Client: What is the starting design, and how does it sit on its target?

Consultant: It is a helical minibinder against a TetR family transcriptional regulator from Hymenobacteraceae, possibly a single domain of that protein.

Target: MVLSETILARLLQVFRREGIERYTEEELAQQVGVQKHDLEELFADKADMVRKVVAYDFKEQEKQDELLLQKAANPVEEIILLLQNGIQELKTVNPAYIADLQQHYPEVWQLCLERLGTYNYHLNLNVINKGILQGYFRKDINLQLVVKIILEQFNMLINPTIFPPERYELGEVFRSVYLYYVRGICTEQGGKLAEEYFSRNNI

Starting binder: MTKEEKAKIMKEAKDDFYENDGKISKEQFEVLIKILKELAESDEKNYDFLEDLYEKLSEGGDDYDSSVVYQALMAAIELLEE

Co-folded model of the target and the binder:
């Protein structure tokens, strides 16, 4: 890892923990253990810093996705792992991070939306497509619609207006929304793999 | 062409797809259609699925759905490499 990636990783942890606007650039330098001039050499301004930290986050998430898929024994496990990981990541992120992107860095937020509609869409499409070809998911599903629904379900699942956390536990909502949906697109063979995975992992 | 040569061509088309905003060349598109037809004819288990896929691509005319192109490329690669 090069020195600039170390600084990006530390900045990312601060942003995910506290949000972006919590700290000035001077305070960010202190949080990540560098001088302000070190940040000024790497970043033209704070917007440039935010853009580069978010781009770093994208690359790290892609590496994580590859590792998750390598650990999975089949496409049924792959889709379940991707969905679980997405929810777990959101549980660890301070909502201020997303809110600050939306309100103060709309160009960077637009990049996030474009990534969801391209990278995340294609990642999930590829996994389900592979599962169809291997006989674990039904061949009669509308693949493009299924993938869109899965991604929109993510937004519904995390919306505190729809599922207030004082009344709904996120893990329970995840099981009811995603695991039933995944079972619904499975063949009999895929369904057996899903049940084995749920049993092995106490889901 | 061998299975390996076909897979290489499809992977190159996938890389071009990403670099060209979801578009591949007309030549790559025609090769994709041919490969899907060949795979459908040799794979009874996936025949209906693959036939539906290349029919969707063939019906697209001058403005095909990039999501269907991506699905088709990934299906071809998966089957050619198994």

Nothing here has been made or tested, so every structure and binding effect is a prediction. Residues numbered above 100 belong to the target, the rest to the binder.

Helix 4 makes most of the contacts. S67 hydrogen-bonds to the target's Y121, Y70 rests against H122 and L125, and M74 meets N126. Q71 lies against L125 and L143 and hydrogen-bonds to N129 and Q144. E78 bonds to Q134 and joins L79, N46 and F49 around the target's L133. From helix 1, F17 reaches H122.

Client: What does Q71->I do?

Consultant: It is expected to hurt badly. Isoleucine cannot make glutamine's side-chain hydrogen bonds, and the binder no longer has a reliable placement. Leaving the target's N129 without a partner may be the cost.

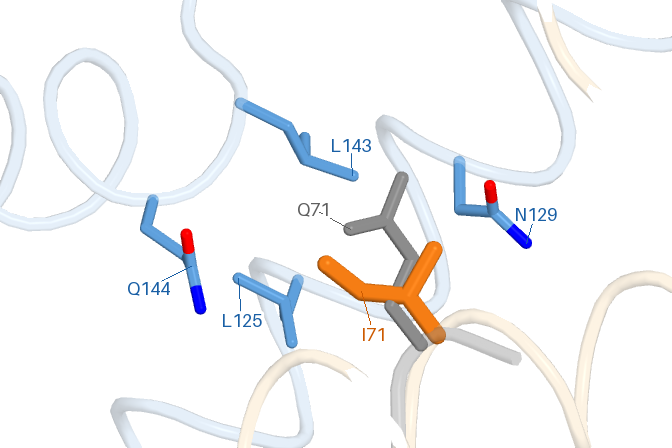
Q71->I near the target's L125, N129, L143 and Q144, with the old side chain gray, the new one orange and target residues blue. Only one of the repeated predictions is pictured each time, with dashes for its possible hydrogen bonds; the text counts only contacts that most of the models share.

Client: And M74->I?

Consultant: That should hurt too, though less. Isoleucine still meets the target's N126, but S67 loses its packing against Y121 and Q71 against L125, while S67 gains Q144 and A75 gains L133. The branched side chain may shift how the helix sits.

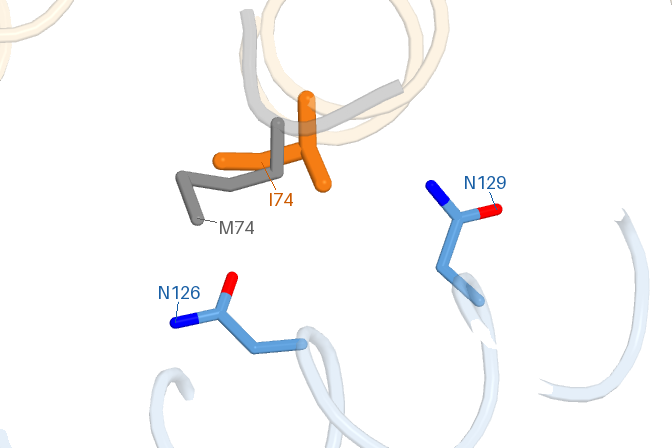
M74->I beside the target's N126 and N129.

Client: How about F49->H + Q71->A + A75->V?

Consultant: Expect them to hurt a great deal. The model cannot settle on a bound arrangement. Histidine makes the cover over the target's I132 and L133 more polar, and alanine drops Q71's side-chain bonds, but the blame cannot be divided.

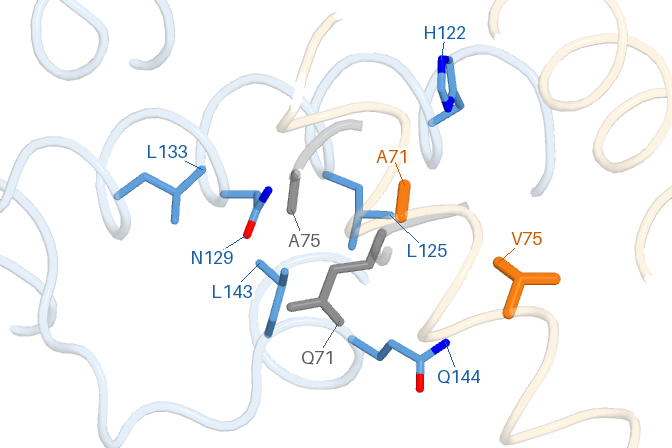
Q71->A + A75->V near the target's L125, N129, L133 and Q144.

Client: What happens with K45->S + Y70->R + E78->Q?

Consultant: This set is predicted to hurt severely, with no dependable docking. K45 only grazes the target, so suspicion falls on the others. Arginine replaces the ring against H122 and L125, and glutamine removes a negative charge near K130.

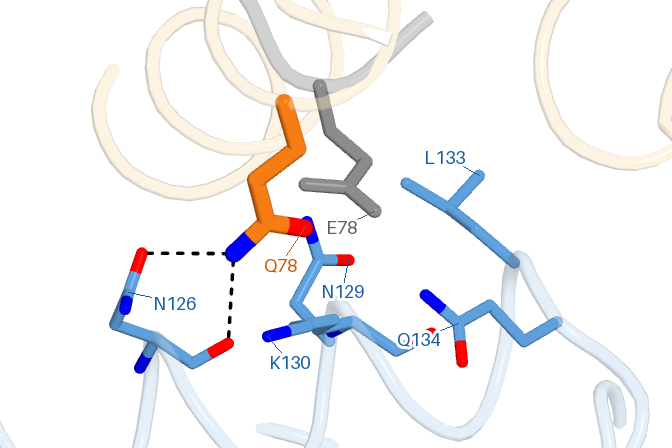
E78->Q near the target's K130, L133 and Q134.

Client: What about S67->D?

Consultant: No real change is expected. Aspartate keeps the bond and packing with the target's Y121 and adds a backbone hydrogen bond with Q144, while F17 loses H122. These may cancel out, and the starting sequence remains the working design.

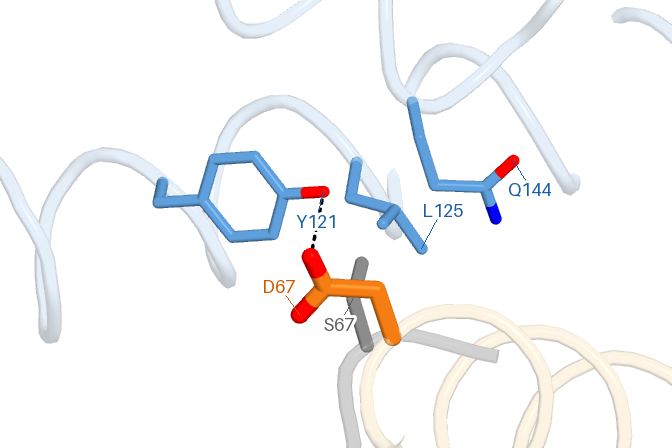
S67->D with the target's Y121, L125 and Q144.

Client: And F17->S + N46->D + Y70->Q + Q71->L?

Consultant: They are expected to hurt heavily, and the binder's position becomes uncertain. The rings facing the target's H122 disappear along with Q71's amide, so several anchors change at once.

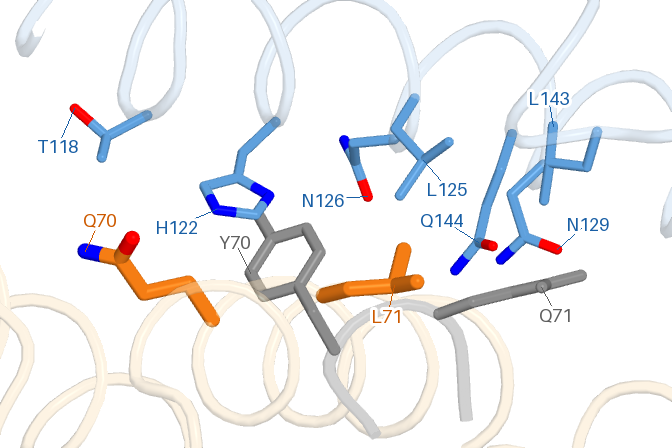
Y70->Q + Q71->L near the target's H122, L125, N129 and Q144.

Client: How does F17->I + K45->Q + Y70->E + M74->F fare?

Consultant: It is predicted to hurt. Glutamate puts a charge by the target's nonpolar L125, and phenylalanine adds bulk by N126. Either could matter, but there is no trustworthy complex to check.

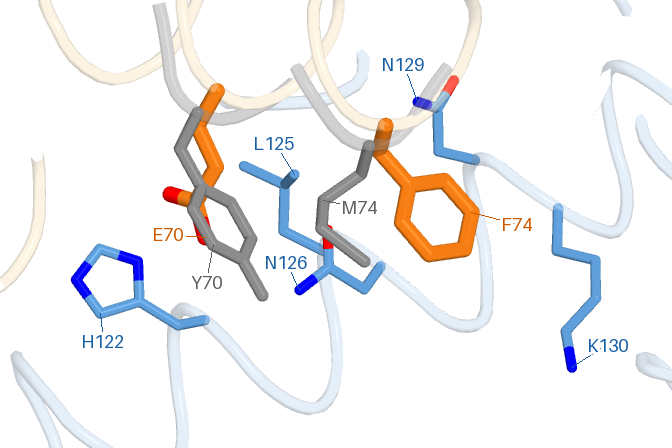
Y70->E + M74->F near the target's H122, L125 and N126.

Client: What does E78->Q do alone?

Consultant: By itself it is expected to hurt greatly, leaving no convincing bound structure. Glutamate lies along the target's K130 and L133 and hydrogen-bonds to Q134. Glutamine is about the same size, which suggests that the negative charge near K130 matters.

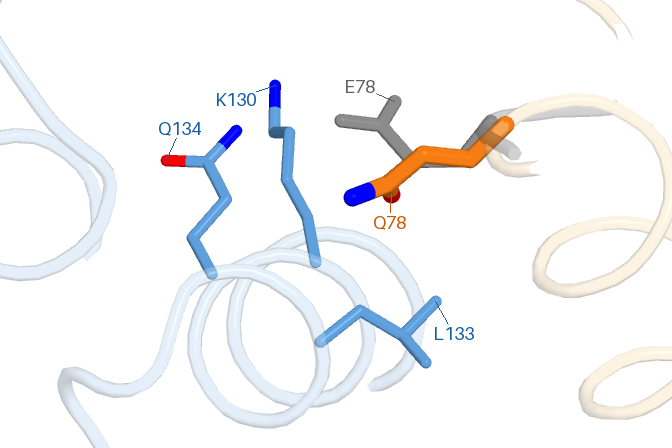
E78->Q beside the target's K130, L133 and Q134.

Client: What about Q71->I + M74->I + A75->S?

Consultant: Together they are expected to help, and this becomes the working design. I71 nestles against the target's L125, L143 and Q144, and I74 touches N126 and N129. S75 hydrogen-bonds to N129, which alanine only brushed. Y18 replaces F17 against H122, and S67 gains a bond to Q144.

Each isoleucine is predicted to hurt alone. Plausibly serine takes over Q71's polar job, freeing position 71 to be hydrophobic, though A75->S is never tried separately.

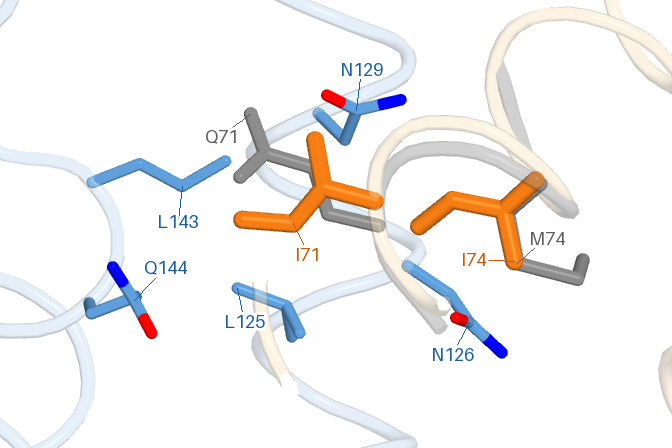
Q71->I + M74->I among the target's L125, N126, N129, L143 and Q144.

Client: And F49->Y?

Consultant: This edit should help, and it joins the working design. The ring still covers the target's I132 and L133 and now touches K139, while the added hydroxyl bonds to N129. The likely benefit is a polar contact gained with no loss of packing.

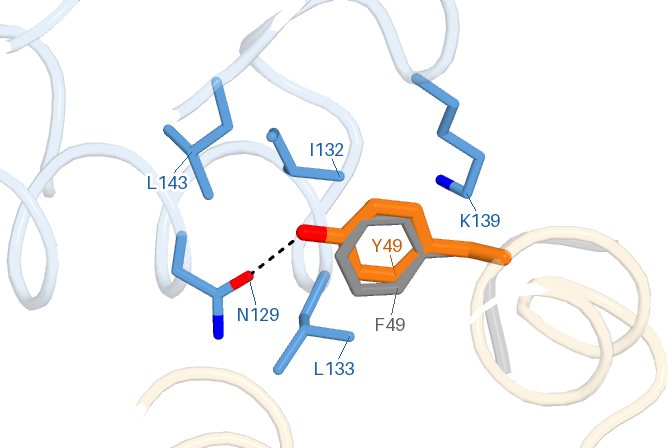
F49->Y with the target's N129, I132, L133 and K139.

Client: What comes of N46->D + Y49->I + I71->L + S75->I?

Consultant: The prediction is that they hurt badly, with no credible placement. The hydroxyls that bond to the target's N129 are gone. Aspartate also cannot donate a hydrogen bond to the L133 backbone as N46 can.

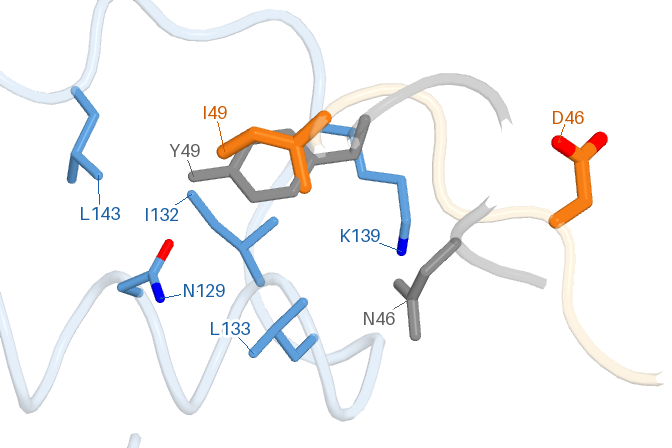
N46->D + Y49->I laid onto the earlier design's pose, near the target's N129, L133 and K139.

Client: How about K45->E + S67->D + V68->I + Y70->F?

Consultant: These are expected to help, and all are carried into the working design. D67 both bonds to and lies against the target's Y121 and Q144, although I71 loses Q144. F70 keeps H122 and L125, so tyrosine's hydroxyl seems dispensable. E45 only skims K139, where its charge may suit, and I68 remains peripheral. Since S67->D looks neutral in the starting design, no single edit can claim the gain.

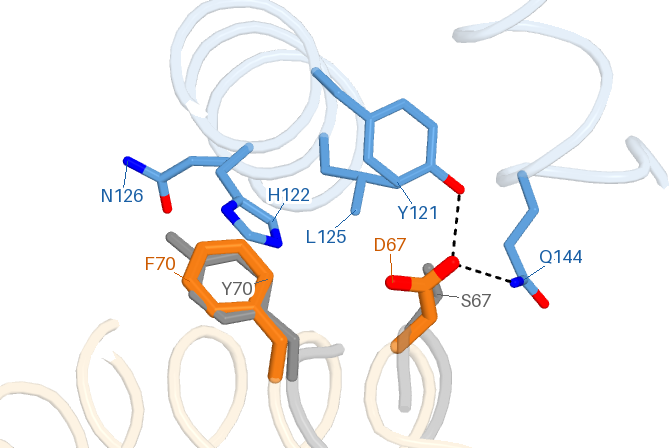
S67->D + Y70->F beside the target's Y121, H122, L125 and Q144.

Client: And F17->Y + Y49->M + E78->P?

Consultant: They should hurt considerably. M49 keeps the target's L133 but loses I132 and the N129 bond. P78 gives up K130 and Q134, and proline probably distorts the helix. N46 also slips off L133, while position 17 still hardly reaches H122.

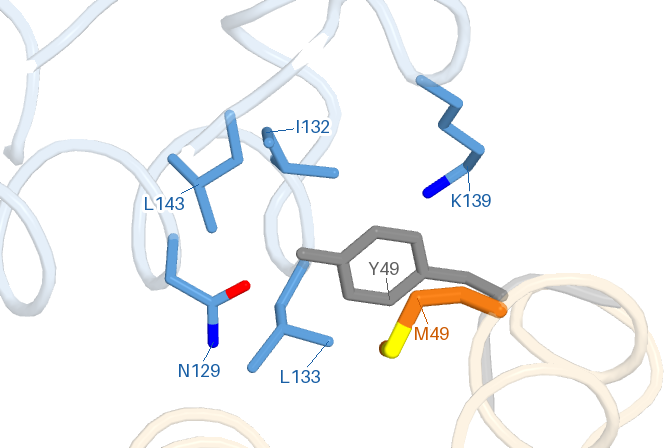
Y49->M near the target's N129, I132 and L133.

Client: What does N46->Y + F70->L + S75->G do?

Consultant: It is expected to hurt sharply. Y46 bonds to the target's backbone at I132 and L133 but loses the K139 bond, and L70 keeps the ring's partners. Glycine drops serine's bond to N129 and may loosen the helix, while E78 loses K130. New backbone bonds involving E45 and I71 apparently do not compensate.

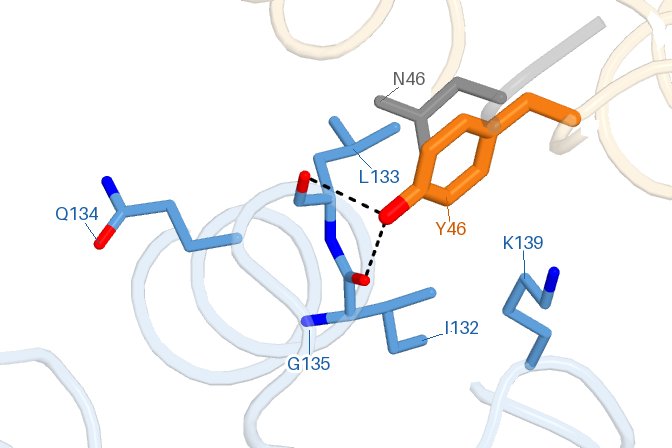
N46->Y beside the target's I132, L133 and K139.

Client: What about Y18->H + N46->D + D67->I?

Consultant: This combination is predicted to hurt greatly, leaving the binding mode unresolved. Isoleucine cannot reproduce D67's bonds to the target's Y121 and Q144, and the side chains facing H122 and L133 change too, so the cause is unclear.

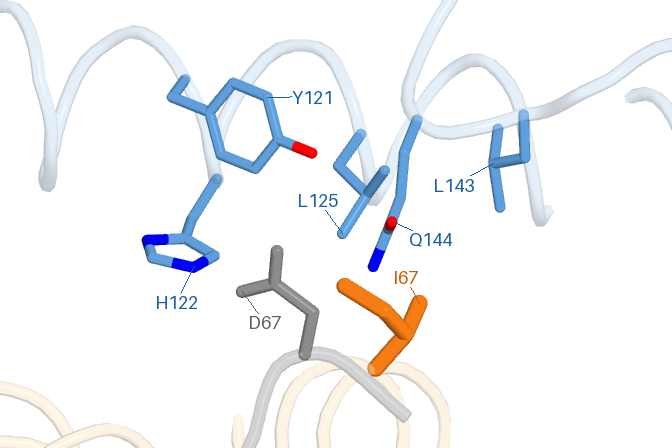
D67->I near the target's Y121, L125 and Q144.

Client: And F17->Y + Y18->F + Y49->V?

Consultant: The expected effect is about neutral, so the working design stands. V49 touches the target's K139 but gives up I132, L133 and the N129 bond. Y17 gains a hydrogen bond to H122, and F18 stays against it. That gain may offset the loss, and Y49 does not appear indispensable.

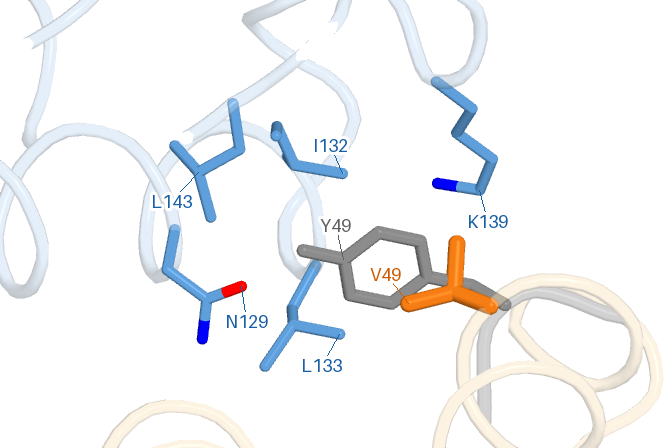
Y49->V near the target's N129, I132, L133 and K139.

Client: How does N46->I + F70->S + E78->S fare?

Consultant: It is expected to hurt a lot. I46 keeps touching the target's L133 but loses asparagine's hydrogen bonds. The serines seem too short: S70 scarcely reaches H122 and L125, and S78 loses K130 and Q134.

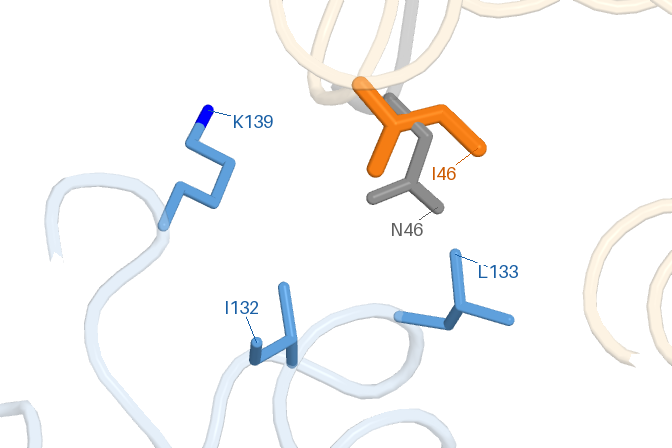
N46->I beside the target's I132, L133 and K139.

Client: What about Y18->Q + D65->A + I71->D + L79->F?

Consultant: These should hurt severely, and no reliable complex emerges. Aspartate would bury a charge by the target's L125 and L143, a likely penalty, though the contacts with H122 and L133 are altered as well.

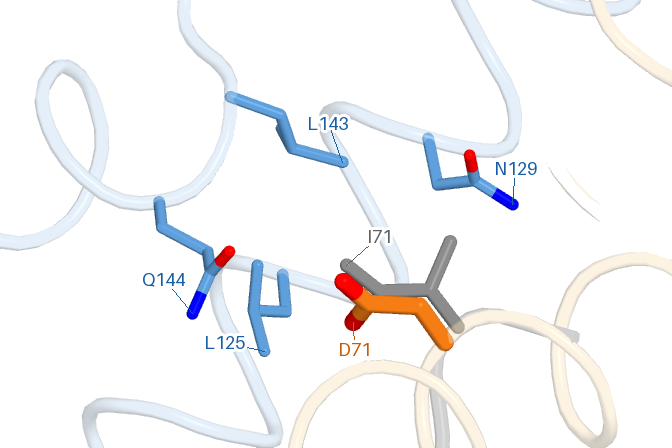
I71->D laid onto the earlier design's pose, near the target's L125, N129 and L143.

Client: Which design is best overall?

Consultant: The one carrying K45->E + F49->Y + S67->D + V68->I + Y70->F + Q71->I + M74->I + A75->S. It is predicted to bind far better than the start, with a confidently modelled interface.

Final binder: MTKEEKAKIMKEAKDDFYENDGKISKEQFEVLIKILKELAESDEENYDYLEDLYEKLSEGGDDYDSDIVFIALISAIELLEE

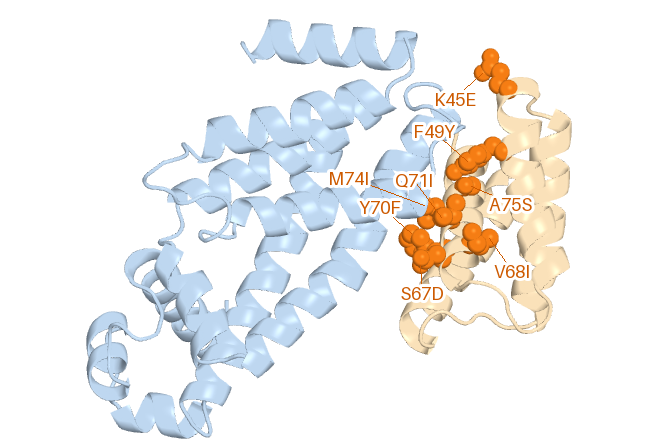
The whole final complex, with the target pale blue, the binder pale orange and side chains that differ from the start as orange spheres.

Client: So what does this target want from a binder?

Consultant: The predictions favor a helix that covers the target's nonpolar patches while supplying partners for the polar residues between them. That means an aromatic ring at binder position 70 against H122 and L125, and isoleucines at 71 and 74, provided S75 comes with them to bond to N129. Tyrosine at 49 adds another N129 partner and covers I132 and L133.

At one end, they favor a small polar residue at 67 for Y121 and Q144, and a ring at 18 for H122. At the other, they favor E78 for K130 and Q134, N46 for the L133 backbone and K139, and L79 against L133.

The clearest things to avoid are neutralizing E78 and making position 71 hydrophobic with no replacement partner for N129. Charge at 70 or 71, proline or glycine in helix 4, and replacing N46 also look unfavorable, though that evidence comes only from combined edits.